Substitutions in a nanobody designed against RimI

The target is ribosomal protein S18 acetylase RimI from Clostridiales bacterium: MEEKFICKIASPEEMDRKWDYEIESNPSDRDNWITWKAEAISGRLSGVSLPYYGILDGNIICEATAFIRQDLLPDCRDVMDEHTAYLGAFRTVEAWRGRGYFSRLFSFMLEDLKQRGFTKFLLGVEPEETVNQSIYAHWGFTELVKSGTNTYPDGTVIRVDYYLKQ

The starting nanobody, numbered sequentially rather than by an antibody scheme: QVQLVETGGGLVQAGGSLRLSCAASGNISPLVMMGWFRQAPGKQRELVAAIDLLDLTVYADSVKGRFTISRDNTKGSVYLQMNSLKPEDTAVYYCAARYPRIRAGQTPYWGRGTQVTVSS

In silico complex, binder last:
Amino acid sequence: MEEKFICKIASPEEMDRKWDYEIESNPSDRDNWITWKAEAISGRLSGVSLPYYGILDGNIICEATAFIRQDLLPDCRDVMDEHTAYLGAFRTVEAWRGRGYFSRLFSFMLEDLKQRGFTKFLLGVEPEETVNQSIYAHWGFTELVKSGTNTYPDGTVIRVDYYLKQ
Amino acid sequence: QVQLVETGGGLVQAGGSLRLSCAASGNISPLVMMGWFRQAPGKQRELVAAIDLLDLTVYADSVKGRFTISRDNTKGSVYLQMNSLKPEDTAVYYCAARYPRIRAGQTPYWGRGTQVTVSS
């Protein structure tokens, strides 16, 4: 029995620890990471987002976030309703990739969201991320509902395809 | 595109007050988080205060009880009331705004900053 792996909605203390590690681990992109931490913590406290952590022996090794306020998601709110959650911020620590931990976390997140009344799940992927597209299709994200673009502050434009799972 | 412009910085004596304003232009209304960050000479940029669309606020411990963040969603503006200012509050203050992180690589918008100098 592998009782050492726990899936849960992250506590603010766990988030503070995880995000401080990310900030210190990414010094060349620190300005972006400090704003991501502020958004993540405020979203957790206000109920805009639900961060889910996979924890192995006390170490946070994977994460996924559900954004559950569709009215606050301008890029995709036209393809969401109050029963749709947007899923993103997927990460697994490199040393633990490919061992099924993220899949266990993902299943936990979907079950928790269903208990909260969500019946539809949306995510975005860039067209060139063909490996990610294949993984998401395996998870049931097969319905392309929108294609759009995002413009970064430096003017860079990227394309995003939004896939729905029902 | 979103552009952020800070105003209200300046020189003030310790114990004094300043009010910073950040005006946002462009397609601002869907932003989830707006906030103030500061960078003192020789130090890294740090969070001062943030506010989300539901008006939940987060403050750095060093400013709690002295600083108040607020926003006007109809104007896309965010404000920082700074009271009981100390010399260690001397820094360039930056406004930041962030769309929800929907995809990898999304980055925040930053203003150019406004100088706050607190003399002893």
């Amino acid at each position: 029995m592998e009782e050492k792996f726990i899936c849960k909605i992250a506590s603010p203390e766990e988030m503070d620890r995880k995000w401080d590690y990310e900030i210190e681990s990414n010094p060349s992109d620190r300005d972006n990471w400090i704003t991501w931490k502020a958004e993540a913590i405020s979203g957790r406290l206000s109920g805009v987002s639900l961060p889910y952590y996979g924890i192995l022996d006390g170490n946070i090794i994977c994460e996924a976030t559900a954004f559950i306020r569709q009215d606050l998601l301008p890029d995709c709110r036209d393809v969401m309703d109050e029963h749709t959650a947007y899923l993103g911020a997927f990460r697994t620590v490199e040393a633990w990739r490919g061992r099924g931990y993220f899949s266990r976390l993902f299943s936990f997140m979907l079950e928790d969201l269903k208990q909260r009344g969500f019946t539809k799940f949306l995510l975005g992927v860039e067209p060139e991320e063909t490996v990610n597209q294949s993984i998401y299709a395996h998870w049931g994200f097969t319905e392309l509902v929108k294609s759009g673009t995002n413009t970064y502050p430096d003017g860079t434009v990227i394309r995003v395809d939004y896939y729905l799972k029902q | 595109q979103v552009q952020l412009v800070e105003t209200g910085g300046g020189l003030v004596q310790a114990g004094g007050s300043l009010r910073l304003s950040c005006a946002a232009s462009g397609n601002i209304s869907p932003l989830v988080m707006m906030g103030w960050f500061r960078q003192a000479p020789g130090k890294q940029r740090e969070l001062v205060a943030a506010i989300d669309l539901l008006d939940l606020t987060v403050y750095a411990d060093s400013v709690k009880g002295r600083f108040t963040i607020s926003r006007d969603n109809t104007k896309g503006s965010v404000y920082l009331q700074m009271n009981s200012l100390k010399p260690e509050d001397t820094a360039v203050y930056y406004c930041a705004a962030r769309y929800p992180r929907i995809r990898a690589g999304q980055t925040p918008y930053w203003g150019r900053g406004t100088q706050v100098t607190v003399s002893s």

All structures and changes in binding described here are predictions, not measurements.

1. Q: What happens with lysine in place of Arg101 and threonine in place of Arg103, both in the binder's CDR3?

A: Predicted affinity falls sharply. In the starting design, Arg101 rests against target Trp36 and makes a backbone hydrogen bond with target Glu39, while Arg103 forms a salt bridge with target Asp75 and touches target Val160. The mutant cannot be placed reliably on the target. At least one arginine seems important, but the paired substitutions do not show which. The starting nanobody remains the working design.

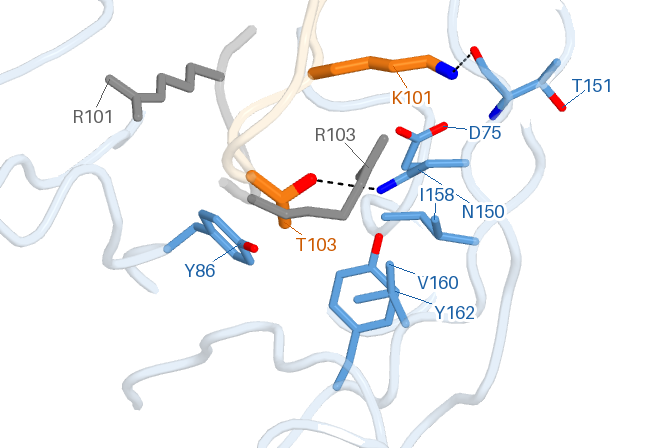
Lysine in place of Arg101 and threonine in place of Arg103, with old side chains gray, new ones orange, and target residues including Asp75 and Val160 blue. In every panel, a dashed line is a polar contact in that particular model; the description keeps to bonds found in a majority of the models.

2. Q: How does CDR3 respond to aspartate in place of Gly105 and tyrosine in place of Pro108?

A: The pair is predicted to be very harmful. Gly105 makes a backbone hydrogen bond with target Tyr152, and Pro108 lies against target Asn32 and Thr35. No dependable binding arrangement emerges for the mutant. Glycine permits unusual backbone angles and proline restricts them, so either replacement could distort the loop. Neither is kept.

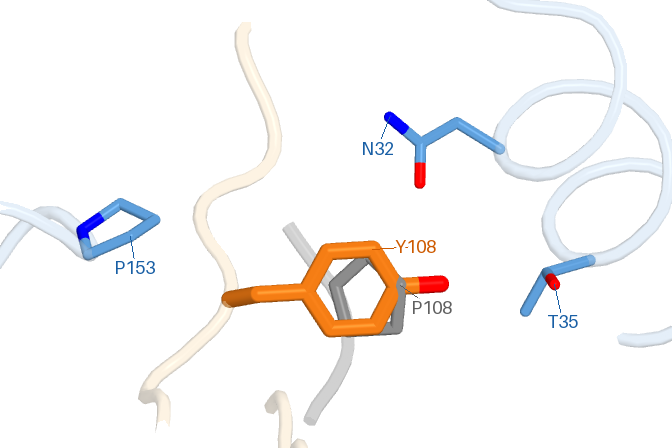
Tyrosine in place of Pro108, with target Asn32, Thr35 and Pro153.

3. Q: What follows from glutamate in place of Gln106 and leucine in place of Thr107, also in CDR3?

A: Predicted affinity rises. Gln106 only grazes target Trp36 and Tyr152, whereas glutamate settles against that tyrosine. Leucine keeps the threonine's contact with target Asn32 and adds target Pro153, whose nonpolar ring suits it. Binder Trp110 also gains contact with target Ile34. Closer packing may explain the gain, though neither substitution can be credited alone. Both enter the working design.

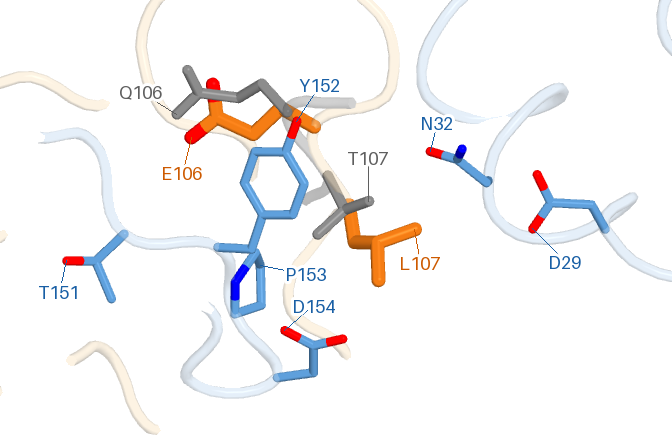
Glutamate in place of Gln106 and leucine in place of Thr107, with target Asn32, Tyr152 and Pro153.

4. Q: What does methionine in place of Ala104 do in CDR3?

A: It is predicted to be harmless, without a clear benefit. Alanine only brushes target Tyr152 in the working design, and the mutant makes a backbone hydrogen bond there. Such a bond needs no long side chain, which may be why methionine adds little. Alanine stays.

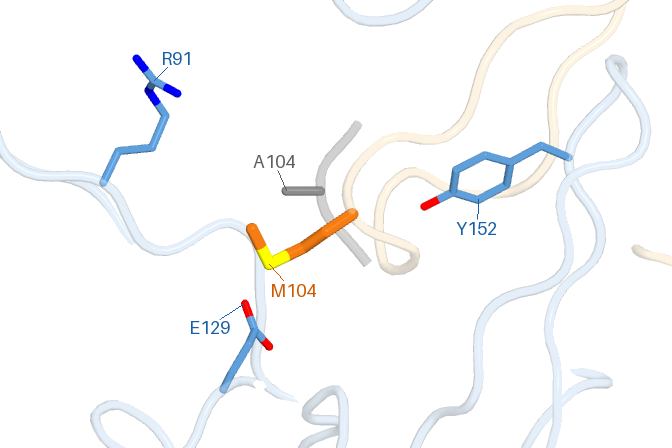
Methionine in place of Ala104, with target Arg91, Glu129 and Tyr152.

5. Q: What is the effect of leucine in place of Arg103 in CDR3?

A: Predicted affinity falls steeply. The arginine now lies against target Asn150, and with leucine the nanobody has no trustworthy position on the target. Both mutants lacking Arg103 behave this way, suggesting that its length, charge or hydrogen bonding matters. Here the loss belongs to that position alone, and the arginine is retained.

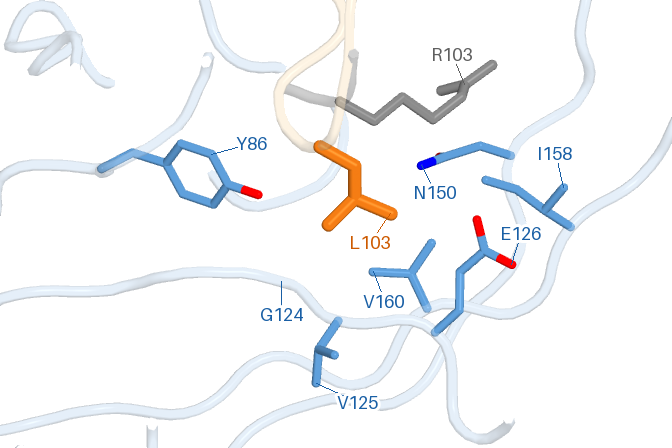
Leucine in place of Arg103, with target Gly124, Glu126, Asn150 and Val160.

6. Q: How does the design fare with tyrosine in place of Leu56 in CDR2?

A: The substitution is predicted to be helpful. Leucine contacts Ser42, Leu45 and Ser46 on a target helix. Tyrosine keeps target Leu45 and Ser46, while binder Leu47 gains contact with target Ala38. A ring with a polar tip may suit this partly polar surface, although the contacts do not settle the cause. Tyr56 joins the working design.

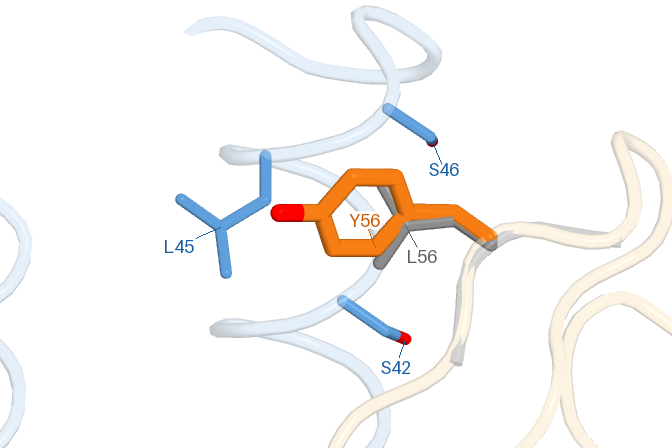
Tyrosine in place of Leu56, with target Ser42, Leu45 and Ser46.

7. Q: What comes of proline in place of Ala104 and leucine in place of Pro108 in CDR3?

A: Predicted affinity falls a long way. Position 104 trades a backbone hydrogen bond with target Tyr152 for one with target Asn150, and now touches target Gly124 and Val160. Leu108 finds no lasting partner, whereas Pro108 meets target Asn32 and Thr35. The nanobody shifts, gaining contacts with target Asp71 and Asp31, but its framework residues Phe37 and Gln44 lose their hold on target Ile34, Thr35 and Arg30. Moving the proline probably reshapes the loop, though either substitution could be responsible. Both are dropped.

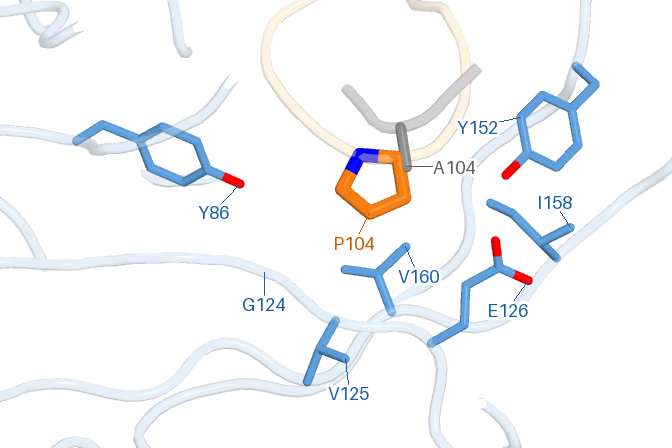
Proline in place of Ala104, with target Gly124, Tyr152 and Val160.

8. Q: What happens with phenylalanine in place of Asp52 in CDR2?

A: Predicted affinity rises greatly. Aspartate hydrogen bonds to target Ser46, whereas phenylalanine lies along target Thr35, Ala38 and Glu39 as the nanobody repositions. Binder Pro30 gains target Leu72, binder Val32 meets target Glu39, and binder Leu47 makes a backbone hydrogen bond with target Asp31. In exchange, binder Met33 leaves target Glu39, and binder Phe37 leaves target Ile34 and Thr35. The ring plausibly covers nonpolar parts of the helix, where an aspartate would face a like charge. This mutant becomes the working design.

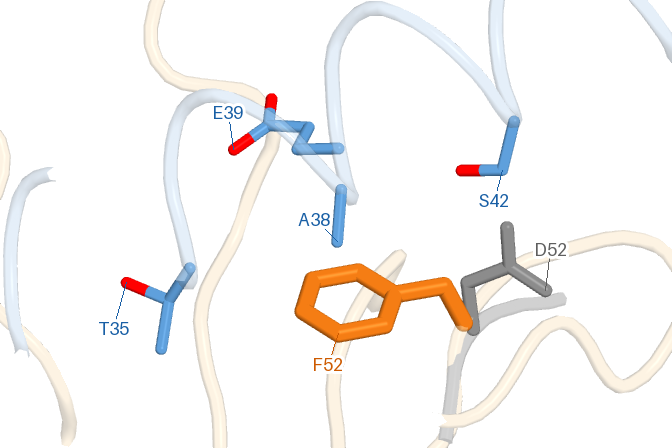
Phenylalanine in place of Asp52, with the old binder laid onto the new pose beside target Thr35, Ala38, Glu39 and Ser42.

9. Q: What does tyrosine in place of Val58 do in CDR2?

A: It is predicted to be harmful. Valine scarcely reaches target Ile34 and Ala38, while tyrosine presses against that isoleucine. The binder's CDR1 gains contacts with target Pro74 and Arg77, but binder Pro30 loses target Pro74, and binder Leu107 loses target Pro153 and Asp154. These distant losses may outweigh the gains. Valine stays.

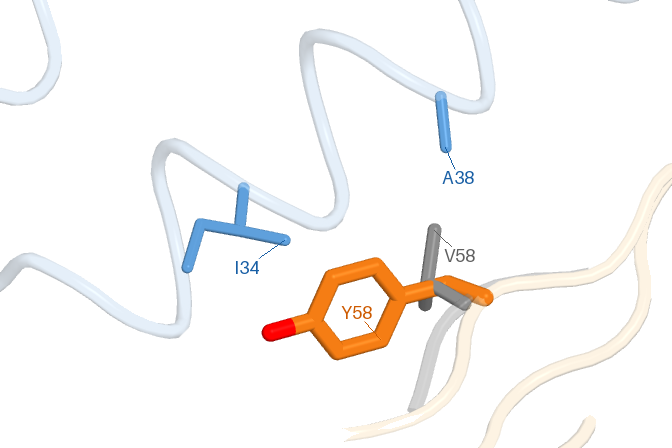
Tyrosine in place of Val58, with target Ile34 and Ala38.

10. Q: How does asparagine in place of Pro108, in CDR3, affect the design?

A: Predicted affinity falls sharply. Either residue only skims target Pro153, so direct contact does not explain the result. Neighboring binder Leu107 loses target Pro153 and Asp154, although binder Arg103 gains target Val160. Proline probably holds the loop in shape, which fits the large losses in the mutants carrying tyrosine or leucine here. It is retained.

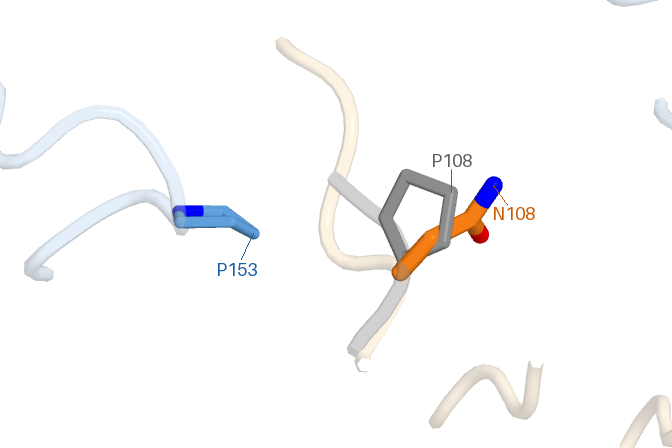
Asparagine in place of Pro108, with target Pro153.

11. Q: What follows from isoleucine in place of Pro100 in CDR3?

A: Predicted affinity is about the same. Proline touches target Leu72, and isoleucine touches target Phe67 instead, perhaps an even exchange of hydrophobic partners. Elsewhere, binder Arg103 gains target Val160, binder Glu106 approaches the like charge of target Asp75, and some contacts with target Thr35 and Pro153 disappear. The working design keeps Pro100.

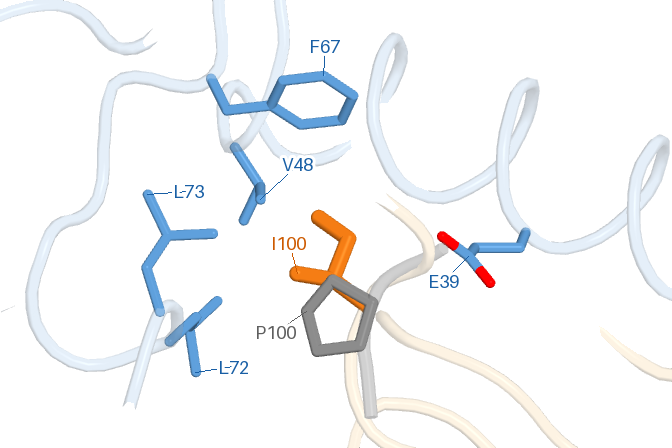
Isoleucine in place of Pro100, with target Phe67, Leu72 and Leu73.

12. Q: What is the effect of phenylalanine in place of Pro30 in CDR1?

A: The substitution is predicted to be harmless but no real help. Phenylalanine keeps the proline's contacts with target Leu72 and Pro74 and extends to target Asp71 and Arg77. The binder's CDR3 gains some contacts too, but its Leu107 loses target Asp154 and its Tyr109 loses target Pro153. The changes may cancel, and the mutant is set aside.

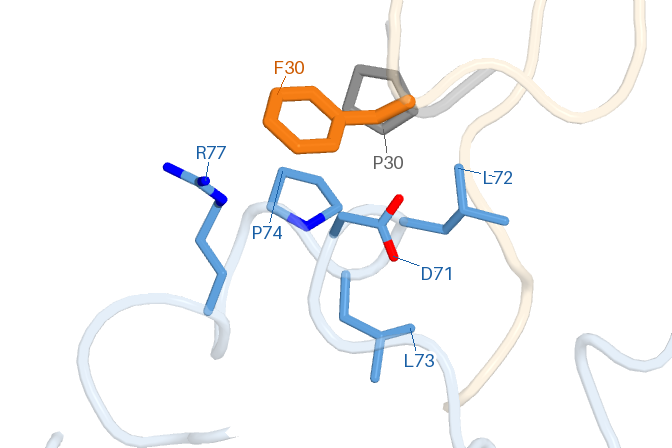
Phenylalanine in place of Pro30, with target Asp71, Leu72, Pro74 and Arg77.

13. Q: How does the design fare with histidine in place of Tyr109 in CDR3?

A: Predicted affinity holds roughly steady. Tyrosine rests on target Pro153, while histidine makes no persistent contact. Binder Arg103 gains a hydrogen bond to target Asn150 as binder Arg98 loses one to target Thr35, among other adjustments. The tyrosine's contact appears dispensable, but histidine is not adopted.

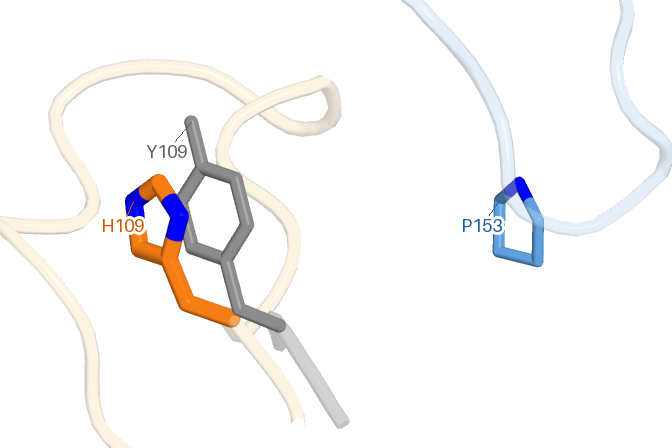
Histidine in place of Tyr109, with target Pro153.

14. Q: What comes of valine in place of Leu53 in CDR2?

A: Predicted affinity falls. Leucine reaches target Ser46 and Val48, whereas valine contacts target Ser42 instead. Both side chains are hydrophobic, so the likely difference is reach: the shorter valine gives up a nonpolar partner. Leucine stays.

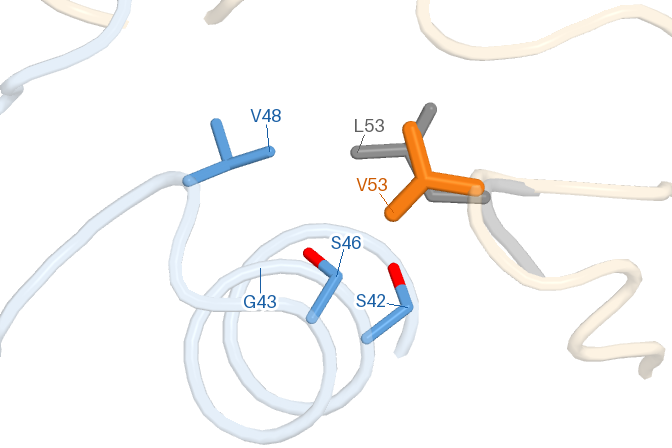
Valine in place of Leu53, with target Ser42, Ser46 and Val48.

15. Q: What does threonine in place of Ser29 do in CDR1?

A: It is predicted to be harmless, changing little. Serine brushes target Leu72, and threonine touches target Asp71 and Leu72 just as lightly, while binder Arg103 gains target Val160. An extra methyl group at the rim of the interface probably buries too little to matter. Serine is kept.

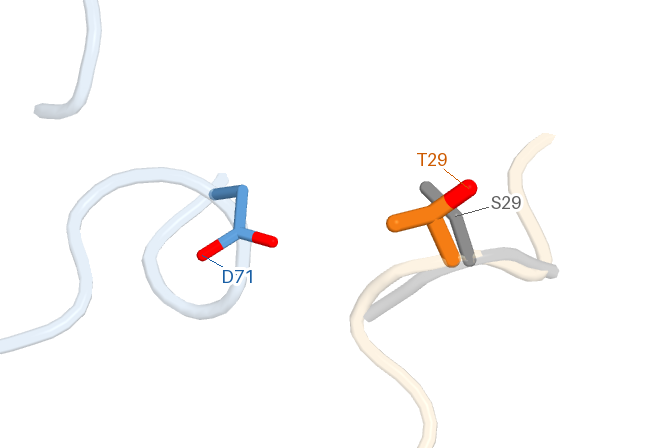
Threonine in place of Ser29, with target Asp71.

16. Q: What happens with phenylalanine in place of Leu54 in CDR2?

A: The substitution is predicted to be harmful. Leucine sits against target Leu45 and Ser46, but phenylalanine keeps only the serine. Binder Val32 gains target Leu72, evidently without making up the difference. The flat ring may fit this part of the helix less well than a branched chain. Leucine remains.

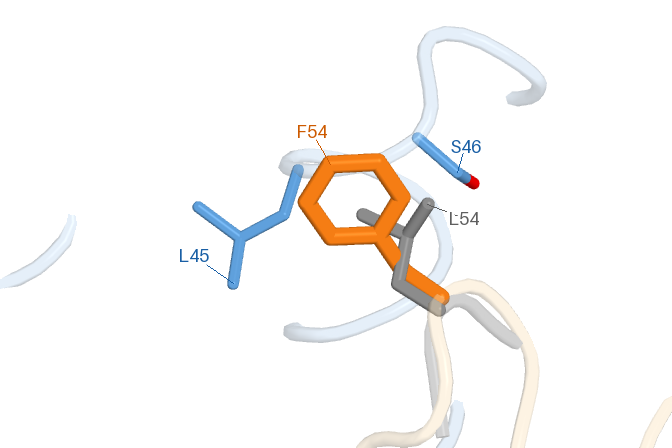
Phenylalanine in place of Leu54, with target Leu45 and Ser46.

The best design overall is mutant 8: QVQLVETGGGLVQAGGSLRLSCAASGNISPLVMMGWFRQAPGKQRELVAAIFLLDYTVYADSVKGRFTISRDNTKGSVYLQMNSLKPEDTAVYYCAARYPRIRAGELPYWGRGTQVTVSS

It carries phenylalanine in place of Asp52, tyrosine in place of Leu56, glutamate in place of Gln106 and leucine in place of Thr107. Its predicted affinity is far above that of the starting nanobody, and its interface is modelled with confidence.

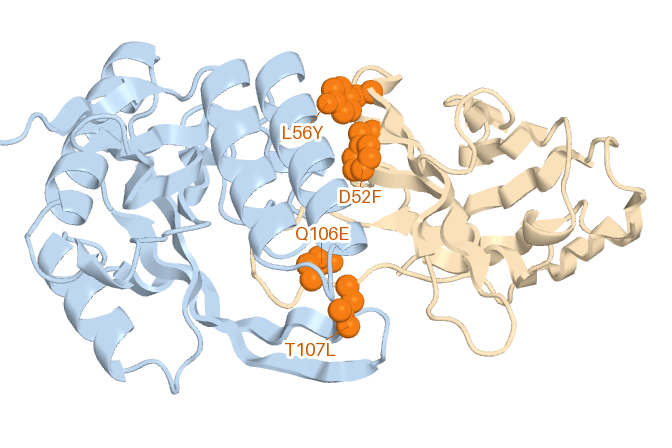
The whole final complex, with the target pale blue, the binder pale orange and side chains that differ from the start as orange spheres.

Along the target's helical surface from Thr35 to Ser46, the predictions favor hydrophobic CDR2 side chains of particular shapes: aromatic rings at binder positions 52 and 56, and leucines at 53 and 54. In the final arrangement, Phe52 covers target Thr35, Ala38 and Glu39, and Tyr56 meets target Ala38, Ile41 and Ser42.

In CDR3, the predictions favor keeping Arg103, which ends up in a salt bridge with target Glu126 and a hydrogen bond to the backbone of target Gly124. They also favor Glu106 and Leu107 as a pair, with the leucine on target Pro153 and Asp154, and proline at 108. Binder Arg98 and Arg101 engage target Glu39, and binder Ile102 lies among target Phe67, Leu73 and Tyr86, though none of these binder residues is tested alone.

The predictions argue against replacing binder Arg103 or Pro108, shortening Leu53, or putting phenylalanine at 54 or tyrosine at 58. Binder positions 29, 30, 100, 104 and 109 tolerate the substitutions tried, but even added contacts there bring no clear rise in predicted affinity.